Design review of a minibinder against a bacterial MaoC-like domain-containing protein

Target, the MaoC-like domain-containing protein: MSNEVTLEELKTYEGKDLTPTDWFVIDQERIDRFADCTDDHQYIHVDPERMKDSEYGATIGHGFLSLSLMAGHGPPDFPELKGCLLSLNYGLDKVRFLNPVKVNSKVRYHTKILSVREKSPGHILLKTLKTMEIEGEEKPAFVAEALGMAVLA

Starting binder: MKKVSDETIDRLVDEYQAERAPEALEEIIEELGDDALEIYAVFAFLVEKHGLKDREKKRQVLKTAFEKLRNGEVDDPADLVVRLVFEALR

Here is the predicted structure of the unmutated complex.
């Protein structure tokens, strides 16, 4: 495919802002399922009645839910590295949760490529700056440095 | 105590078009700590979201934010950047 890039070409993406993801909604059903999956049923996430009296007026999603949804919501224009067999979540260098995500907010991710390097033969470490935007709010939900590992043939 | 370098700020404002721009972010984080990442990330997001193109205004936002951080004058780095970017947009 003409959209594949070599490692040398991928390195020219350092500093580039990729296209934001589509907007999606974090609804109460998703929050409740995440609470079940993580055993985190704190009332701030799962009790709308109690949260009516809070400064938020509604339940808020888990910070880790917002972070975790990156896995299914990638930038549409991320270049495909030629020869890549798989990509793994390698880690996070820094994460700051800045603003709670109220239930039924529309959110999306912004991605900036920060660095691309061959950590060892056939193992490409990709660092990106990830920012979750909340529609209608200027303060993002979080900022993070995400590390991916591409494994080549 | 080091001053925040105008060269580093210029490299960050030029949005990775300047030589060694990715290194500039690592340098400011090393100098000022992880709050500098928060400042830069929120700045970069807001300038793109709102279309702030004026180089001198962008430069002044980052310079002001980083110098306040250096001086211990920042409680919430993201809120500071929001305020400074909106002041620049007026």
């Amino acid at each position: 495919m003409s959209n594949e890039v070599t490692l040398e070409e991928l390195k020219t993406y350092e500093g580039k802002d990729l296209t934001p993801t589509d907007w999606f909604v974090i609804d109460q059903e998703r929050i409740d399922r995440f609470a079940d999956c993580t055993d985190d049923h704190q009332y701030i996430h799962v009790d709308p009645e109690r949260m009516k009296d809070s400064e938020y007026g509604a339940t808020i999603g888990h910070g880790f839910l917002s972070l975790s949804l990156m896995a299914g919501h990638g930038p549409p224009d991320f270049p495909e590295l030629k020869g890549c067999l798989l990509s793994l979540n390698y880690g996070l260098d820094k994460v700051r949760f800045l603003n709670p995500v109220k239930v039924n907010s529309k959110v999306r991710y912004h991605t900036k490529i920060l660095s691309v390097r061959e950590k060892s033969p056939g193992h490409i470490l990709l660092k990106t700056l990830k920012t979750m935007e909340i529609e209608g709010e200027e303060k993002p939900a979080f900022v993070a440095e995400a590390l991916g590992m591409a494994v080549l043939a | 105590m080091k001053k925040v370098s105008d060269e580093t700020i210029d490299r960050l404002v030029d949005e990775y078009q300047a030589e060694r721009a990715p290194e500039a972010l690592e340098e400011i984080i090393e100098e000022l700590g992880d709050d500098a990442l928060e400042i830069y990330a929120v700045f970069a997001f807001l300038v793109e979201k709102h279309g702030l193109k004026d180089r001198e205004k962008k430069r002044q936002v980052l310079k002001t934010a980083f110098e306040k951080l250096r001086n211990g004058e920042v409680d919430d780095p993201a809120d500071l950047v929001v305020r400074l970017v909106f002041e620049a947009l007026r």

Every structure and outcome here reflects how a computation pictured the interface, and none was measured in a laboratory.

Design 1. Carrying Leu46Phe, the binder was predicted to bind worse than the current lead, which at this point was the starting sequence. Leu46, on the binder's third helix, had rested against Glu138 in a target loop. With phenylalanine there, the complex could not be placed reliably. A rigid aromatic ring may have been harder to fit beside that loop than an aliphatic chain. Leucine stayed.

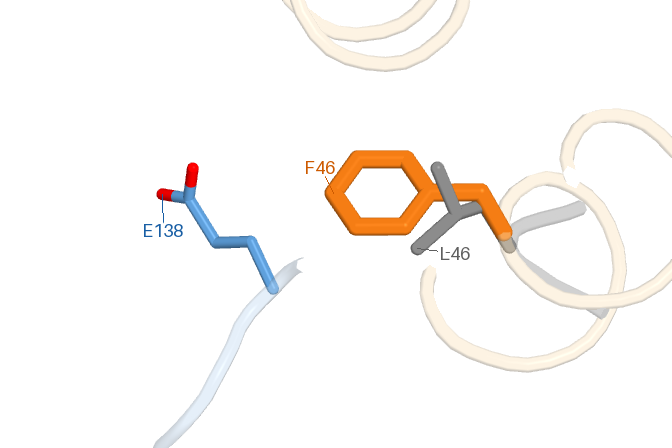
Leu46Phe beside target Glu138, with the old side chain in gray, the new one in orange and target residues in blue. In every panel, a dashed line is a polar contact in that particular model; the discussion ignores those that don't recur across predictions.

Design 2. Next to the current lead, the Val42Arg variant was predicted to bind the target far worse. Val42, a turn earlier on the same helix, had made a nonpolar contact with target Pro140. The variant had no dependable pose, but a long, charged side chain probably suited this spot poorly, since a proline ring offers nothing to pair with the charge. The edit was dropped.

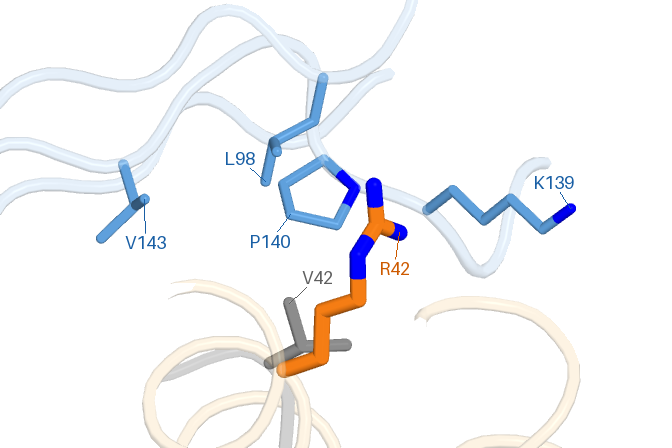
Val42Arg with target Leu98, Lys139, Pro140 and Val143.

Design 3. The predicted affinity for Glu38Arg was severely compromised. Glu38, also on the third helix, had formed a salt bridge with Arg96 on a target strand and leaned against target Leu98. The variant's placement was too uncertain to read contacts from. Reversing the charge presumably turned the attraction to Arg96 into repulsion, and glutamate was retained.

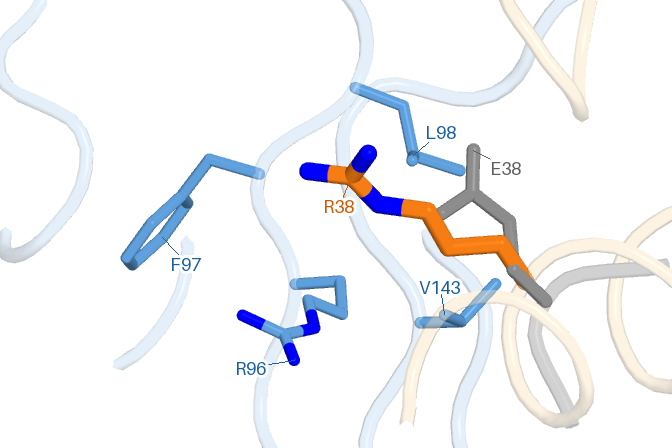
Glu38Arg with target Arg96, Phe97, Leu98 and Val143.

Design 4. With Glu38Lys in place, predicted binding fell. Lysine still lay against target Leu98 and now against Arg96, but could not make the salt bridge. Binder Asp35 also lost its bridge to Arg96, while binder Asp34 gained one and binder Ile29 reached target Lys94. That rearrangement evidently did not make up the loss. Both basic replacements thus pointed to a preference for an acid at position 38, and Glu38 stayed.

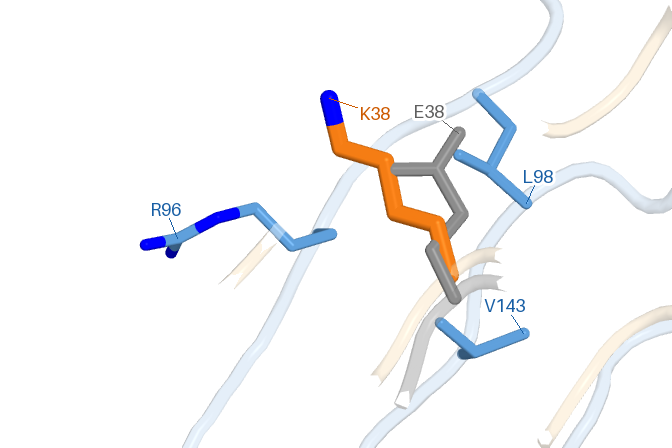
Glu38Lys with target Arg96, Leu98 and Val143.

Design 5. Carrying Leu46Met, the binder was expected to bind about as well as the current lead. Methionine only grazed target Glu138, where leucine had made a steady contact. Taken with the phenylalanine result, this suggested that close packing here mattered less than having a side chain able to fit without crowding. With nothing gained, Leu46 was kept.

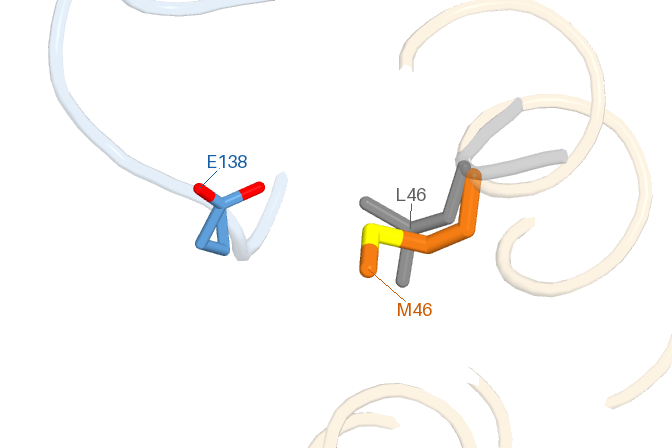
Leu46Met beside target Glu138.

Design 6. Next to the current lead, the Val82Lys variant bound worse in the prediction. Val82, on the binder's fifth helix, had sat against target Glu138, and the variant yielded no trustworthy arrangement of the two proteins. A lysine could in principle pair with that glutamate, but target Lys139 lay alongside, and the longer chain may have met like charge or lacked room. Valine remained.

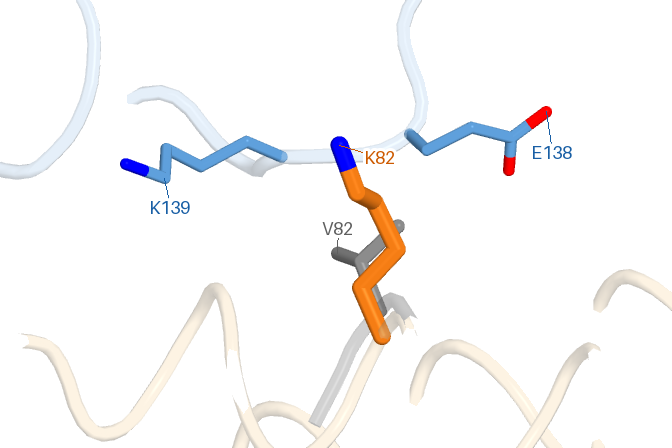
Val82Lys with target Glu138 and Lys139.

Design 7. The computed affinity for Lys49Tyr was badly compromised. From the third helix, Lys49 had formed salt bridges with target Glu133 and Glu138 and a hydrogen bond to the backbone of target Glu137. With tyrosine, the binding mode became uncertain. A neutral ring cannot balance an acidic cluster as a flexible, positively charged lysine can, which likely explained the size of the loss. The edit was discarded.

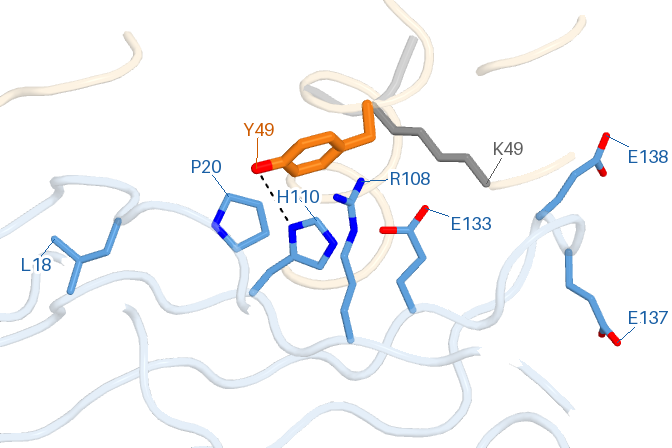
Lys49Tyr with target His110, Glu133, Glu137 and Glu138.

Design 8. With Ala21Pro in place, predicted binding rose sharply. Ala21, in a binder loop, had made no lasting contact, whereas proline settled against target Glu14. Elsewhere, binder Glu19 gained a salt bridge with target Lys16, binder Pro22 met target Leu114, and binder Ala78 met target Leu98. Binder Glu15 also no longer sat close to the like charge of target Asp17. Proline restricts the backbone, so it may have held the loop in a shape that seated the whole binder better. This became the current lead.

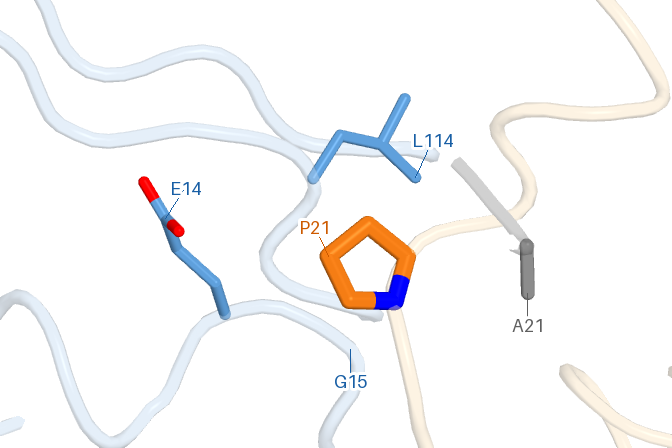
Ala21Pro with target Glu14, Gly15 and Leu114, the old binder laid onto the new pose.

Design 9. Carrying Asp76Pro, the binder was predicted to bind worse than the current lead. Asp76, in the loop before the fifth helix, had formed a salt bridge with target Lys139, and proline made no sustained contact in its place. Unlike the proline at position 21, this one displaced a charged partner of the target, the likeliest cause of the decline. Asp76 was kept.

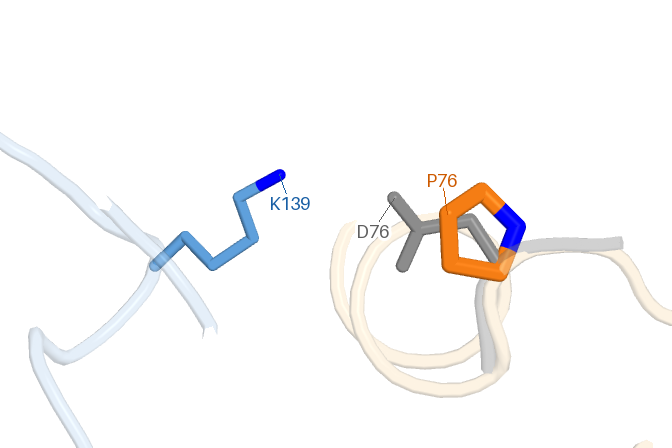
Asp76Pro beside target Lys139.

Design 10. Next to the current lead, the Leu37Trp variant was predicted to bind the target better. Leu37, on the third helix, had touched target Lys94 and Glu145. Tryptophan kept both, spread across target Arg96, Val143 and Ala144, and formed a hydrogen bond to Glu145. Its broad ring, with an NH able to donate such a bond, seemed well matched to strands lined with long charged side chains and small nonpolar ones. Binder Lys49 also drew against target Glu133, while binder Pro22 and Tyr40 lost their contacts with target Leu114 and Leu129, respectively. The variant became the current lead, now carrying Ala21Pro + Leu37Trp.

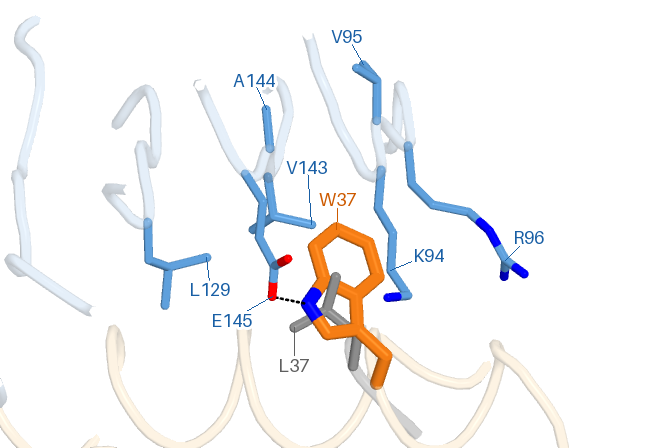
Leu37Trp with target Lys94, Arg96, Val143, Ala144 and Glu145.

Design 11. The predicted affinity for Asp79Glu was essentially unaltered. Asp79, on the fifth helix, had lain against target Lys139 and formed a salt bridge with it, while the longer glutamate merely brushed that lysine. The contacts did not explain why this cost so little, although the negative charge was preserved and binder Asp76 remained available as a partner. The edit was not carried forward.

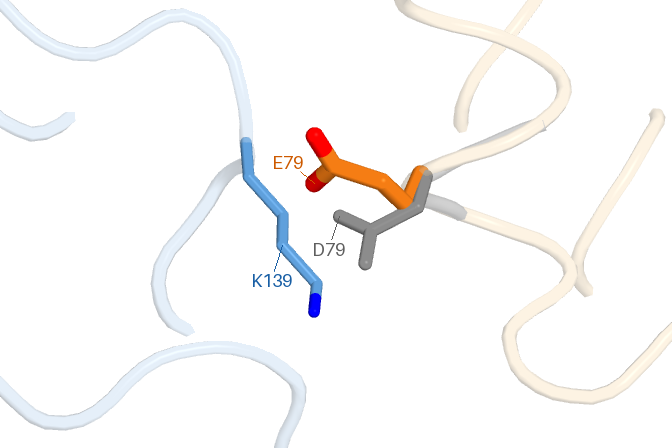
Asp79Glu beside target Lys139.

Design 12. With Ala78Val in place, modelled binding fell. Valine touched the same target residues as alanine had, Leu98 and Lys139, but the neighboring binder Asp79 no longer rested against Lys139. The branched side chain may have been too bulky for this part of the fifth helix to approach as closely, and valine is also less favorable in helices. Alanine stayed.

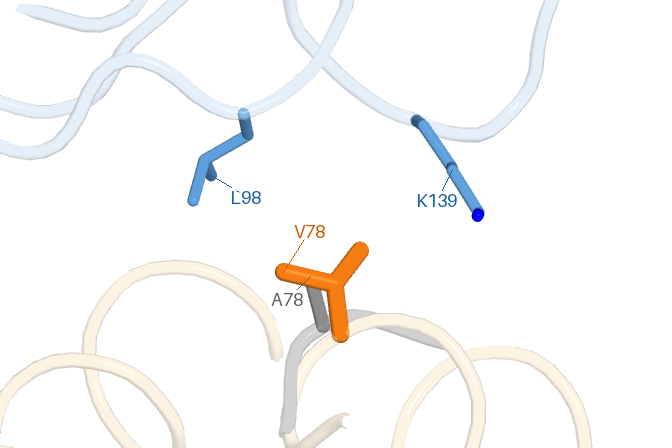
Ala78Val with target Leu98 and Lys139.

Design 13. Carrying Phe45Asn, the binder was expected to bind worse than the current lead. From the third helix, the Phe45 ring had covered target His110, Thr131, Glu133 and Pro140, linking the strands with the adjoining loop. Asparagine reached only Thr131, and binder Glu48 came up against target Asp17, another acid. The smaller, polar side chain probably left much of the patch uncovered. Phe45 was retained.

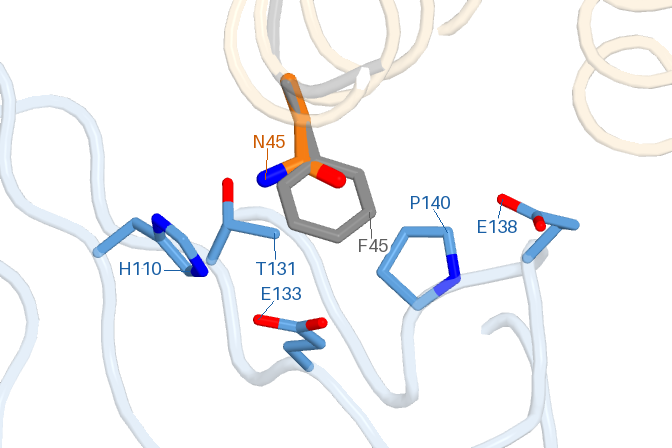
Phe45Asn with target His110, Thr131, Glu133 and Pro140.

Design 14. Next to the current lead, the Glu48Ser variant bound better in the prediction. Glu48, on the third helix, had held its negative charge close to target Asp17. The short, neutral serine scarcely reached that aspartate, and no new interaction appeared, so the gain most likely came from relieving repulsion. This became the current lead, with Ala21Pro + Leu37Trp + Glu48Ser.

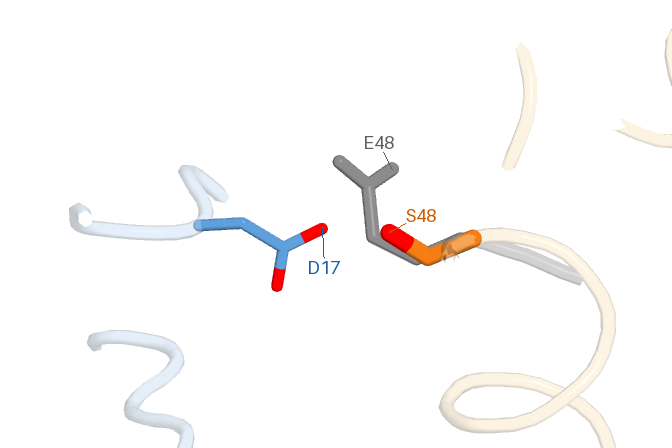
Glu48Ser beside target Asp17.

Design 15. The computed affinity for Phe45Ser was severely compromised. Like asparagine, serine kept the contact with target Thr131 and gave up His110, Glu133 and Pro140. Both results suggested that this patch needed a large, nonpolar surface over it. Serine's smaller size may account for the steeper drop, but the contacts did not distinguish the two, and they were made on different leads. Phenylalanine again stayed.

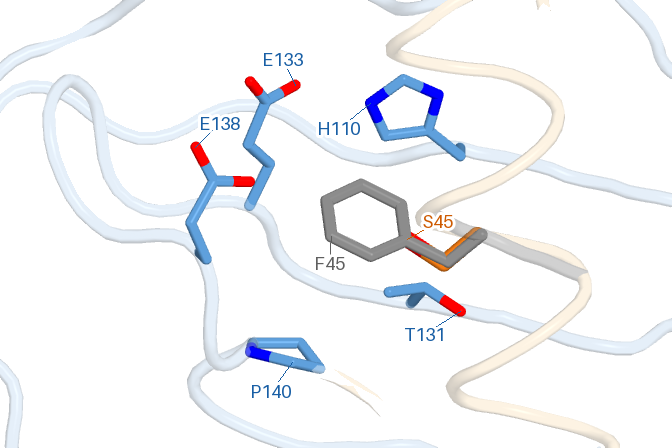
Phe45Ser with target His110, Thr131, Glu133 and Pro140.

Design 16. With Arg20Gln in place, predicted binding declined. Arginine and glutamine alike only skimmed target Glu14 and Gly15, but the next residue in the binder loop, Pro21, lost the contact it had by then made with Gly15. Arg20 may have helped position the loop, or offered a loose attraction to Glu14, though its own slight contacts did not settle the matter. The edit was dropped.

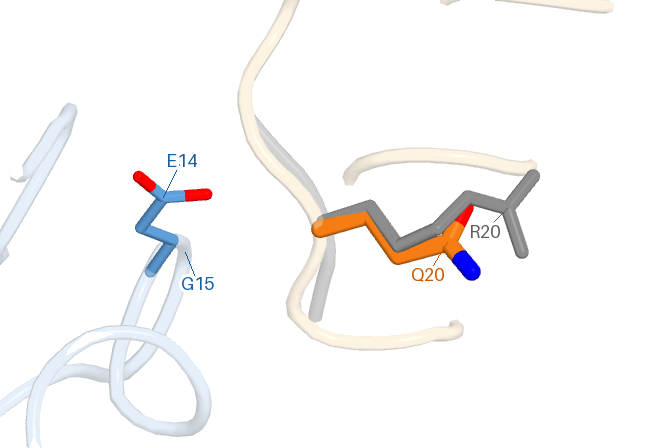
Arg20Gln with target Glu14 and Gly15.

Design 17. Carrying Pro21Asn, the binder was predicted to bind worse than the current lead. Proline had nestled against target Glu14 and Gly15, whereas asparagine left both and made only a glancing contact with target Leu114. Neither alanine nor asparagine engaged the target loop, which supported the inference that proline's ring and fixed backbone were what suited this position. Pro21 was kept.

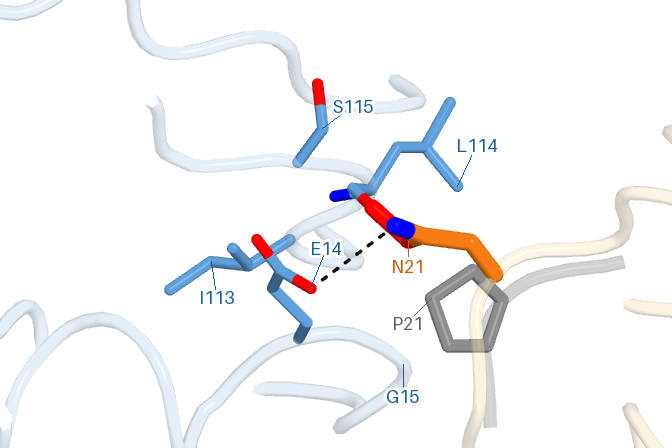
Pro21Asn with target Glu14, Gly15 and Leu114.

The best overall was design 14, carrying Ala21Pro + Leu37Trp + Glu48Ser. It was predicted to bind far better than the starting binder, and its interface was modelled with confidence.

Final binder: MKKVSDETIDRLVDEYQAERPPEALEEIIEELGDDAWEIYAVFAFLVSKHGLKDREKKRQVLKTAFEKLRNGEVDDPADLVVRLVFEALR

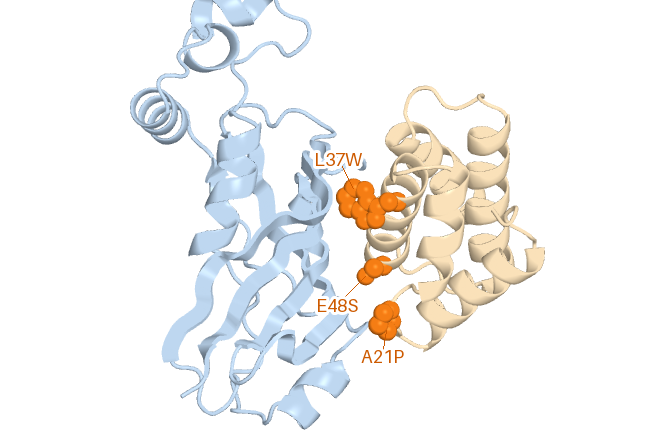
The whole final complex, with the target in pale blue, the binder in pale orange and the side chains that differ from the start as orange spheres.

The predictions favored a binder whose third helix carried most of the interface, with aromatic rings at two places: tryptophan at 37, over the target strands around Lys94, Arg96 and Glu145, and phenylalanine at 45, over target His110, Thr131, Glu133 and Pro140. Around these, they favored matched charges, with binder Glu38 facing target Arg96, binder Lys49 facing target Glu133 and Glu138, and binder Asp76 facing target Lys139. Either acid served at binder position 79. Near target residues 14 to 17, they favored proline at binder position 21, arginine kept at 20, and a small neutral residue at 48.

Where the binder met target Leu98 and the loop from Glu138 to Pro140, the predictions preferred modest aliphatic side chains: valine at 42 and 82, alanine at 78, and leucine or methionine at 46. They counted against long basic residues at 42 and 82, an aromatic ring at 46, extra bulk at 78 and small polar residues at 45. They also disfavored a positive charge facing target Arg96, an acid beside target Asp17, and giving up the charge at binder position 49 or 76.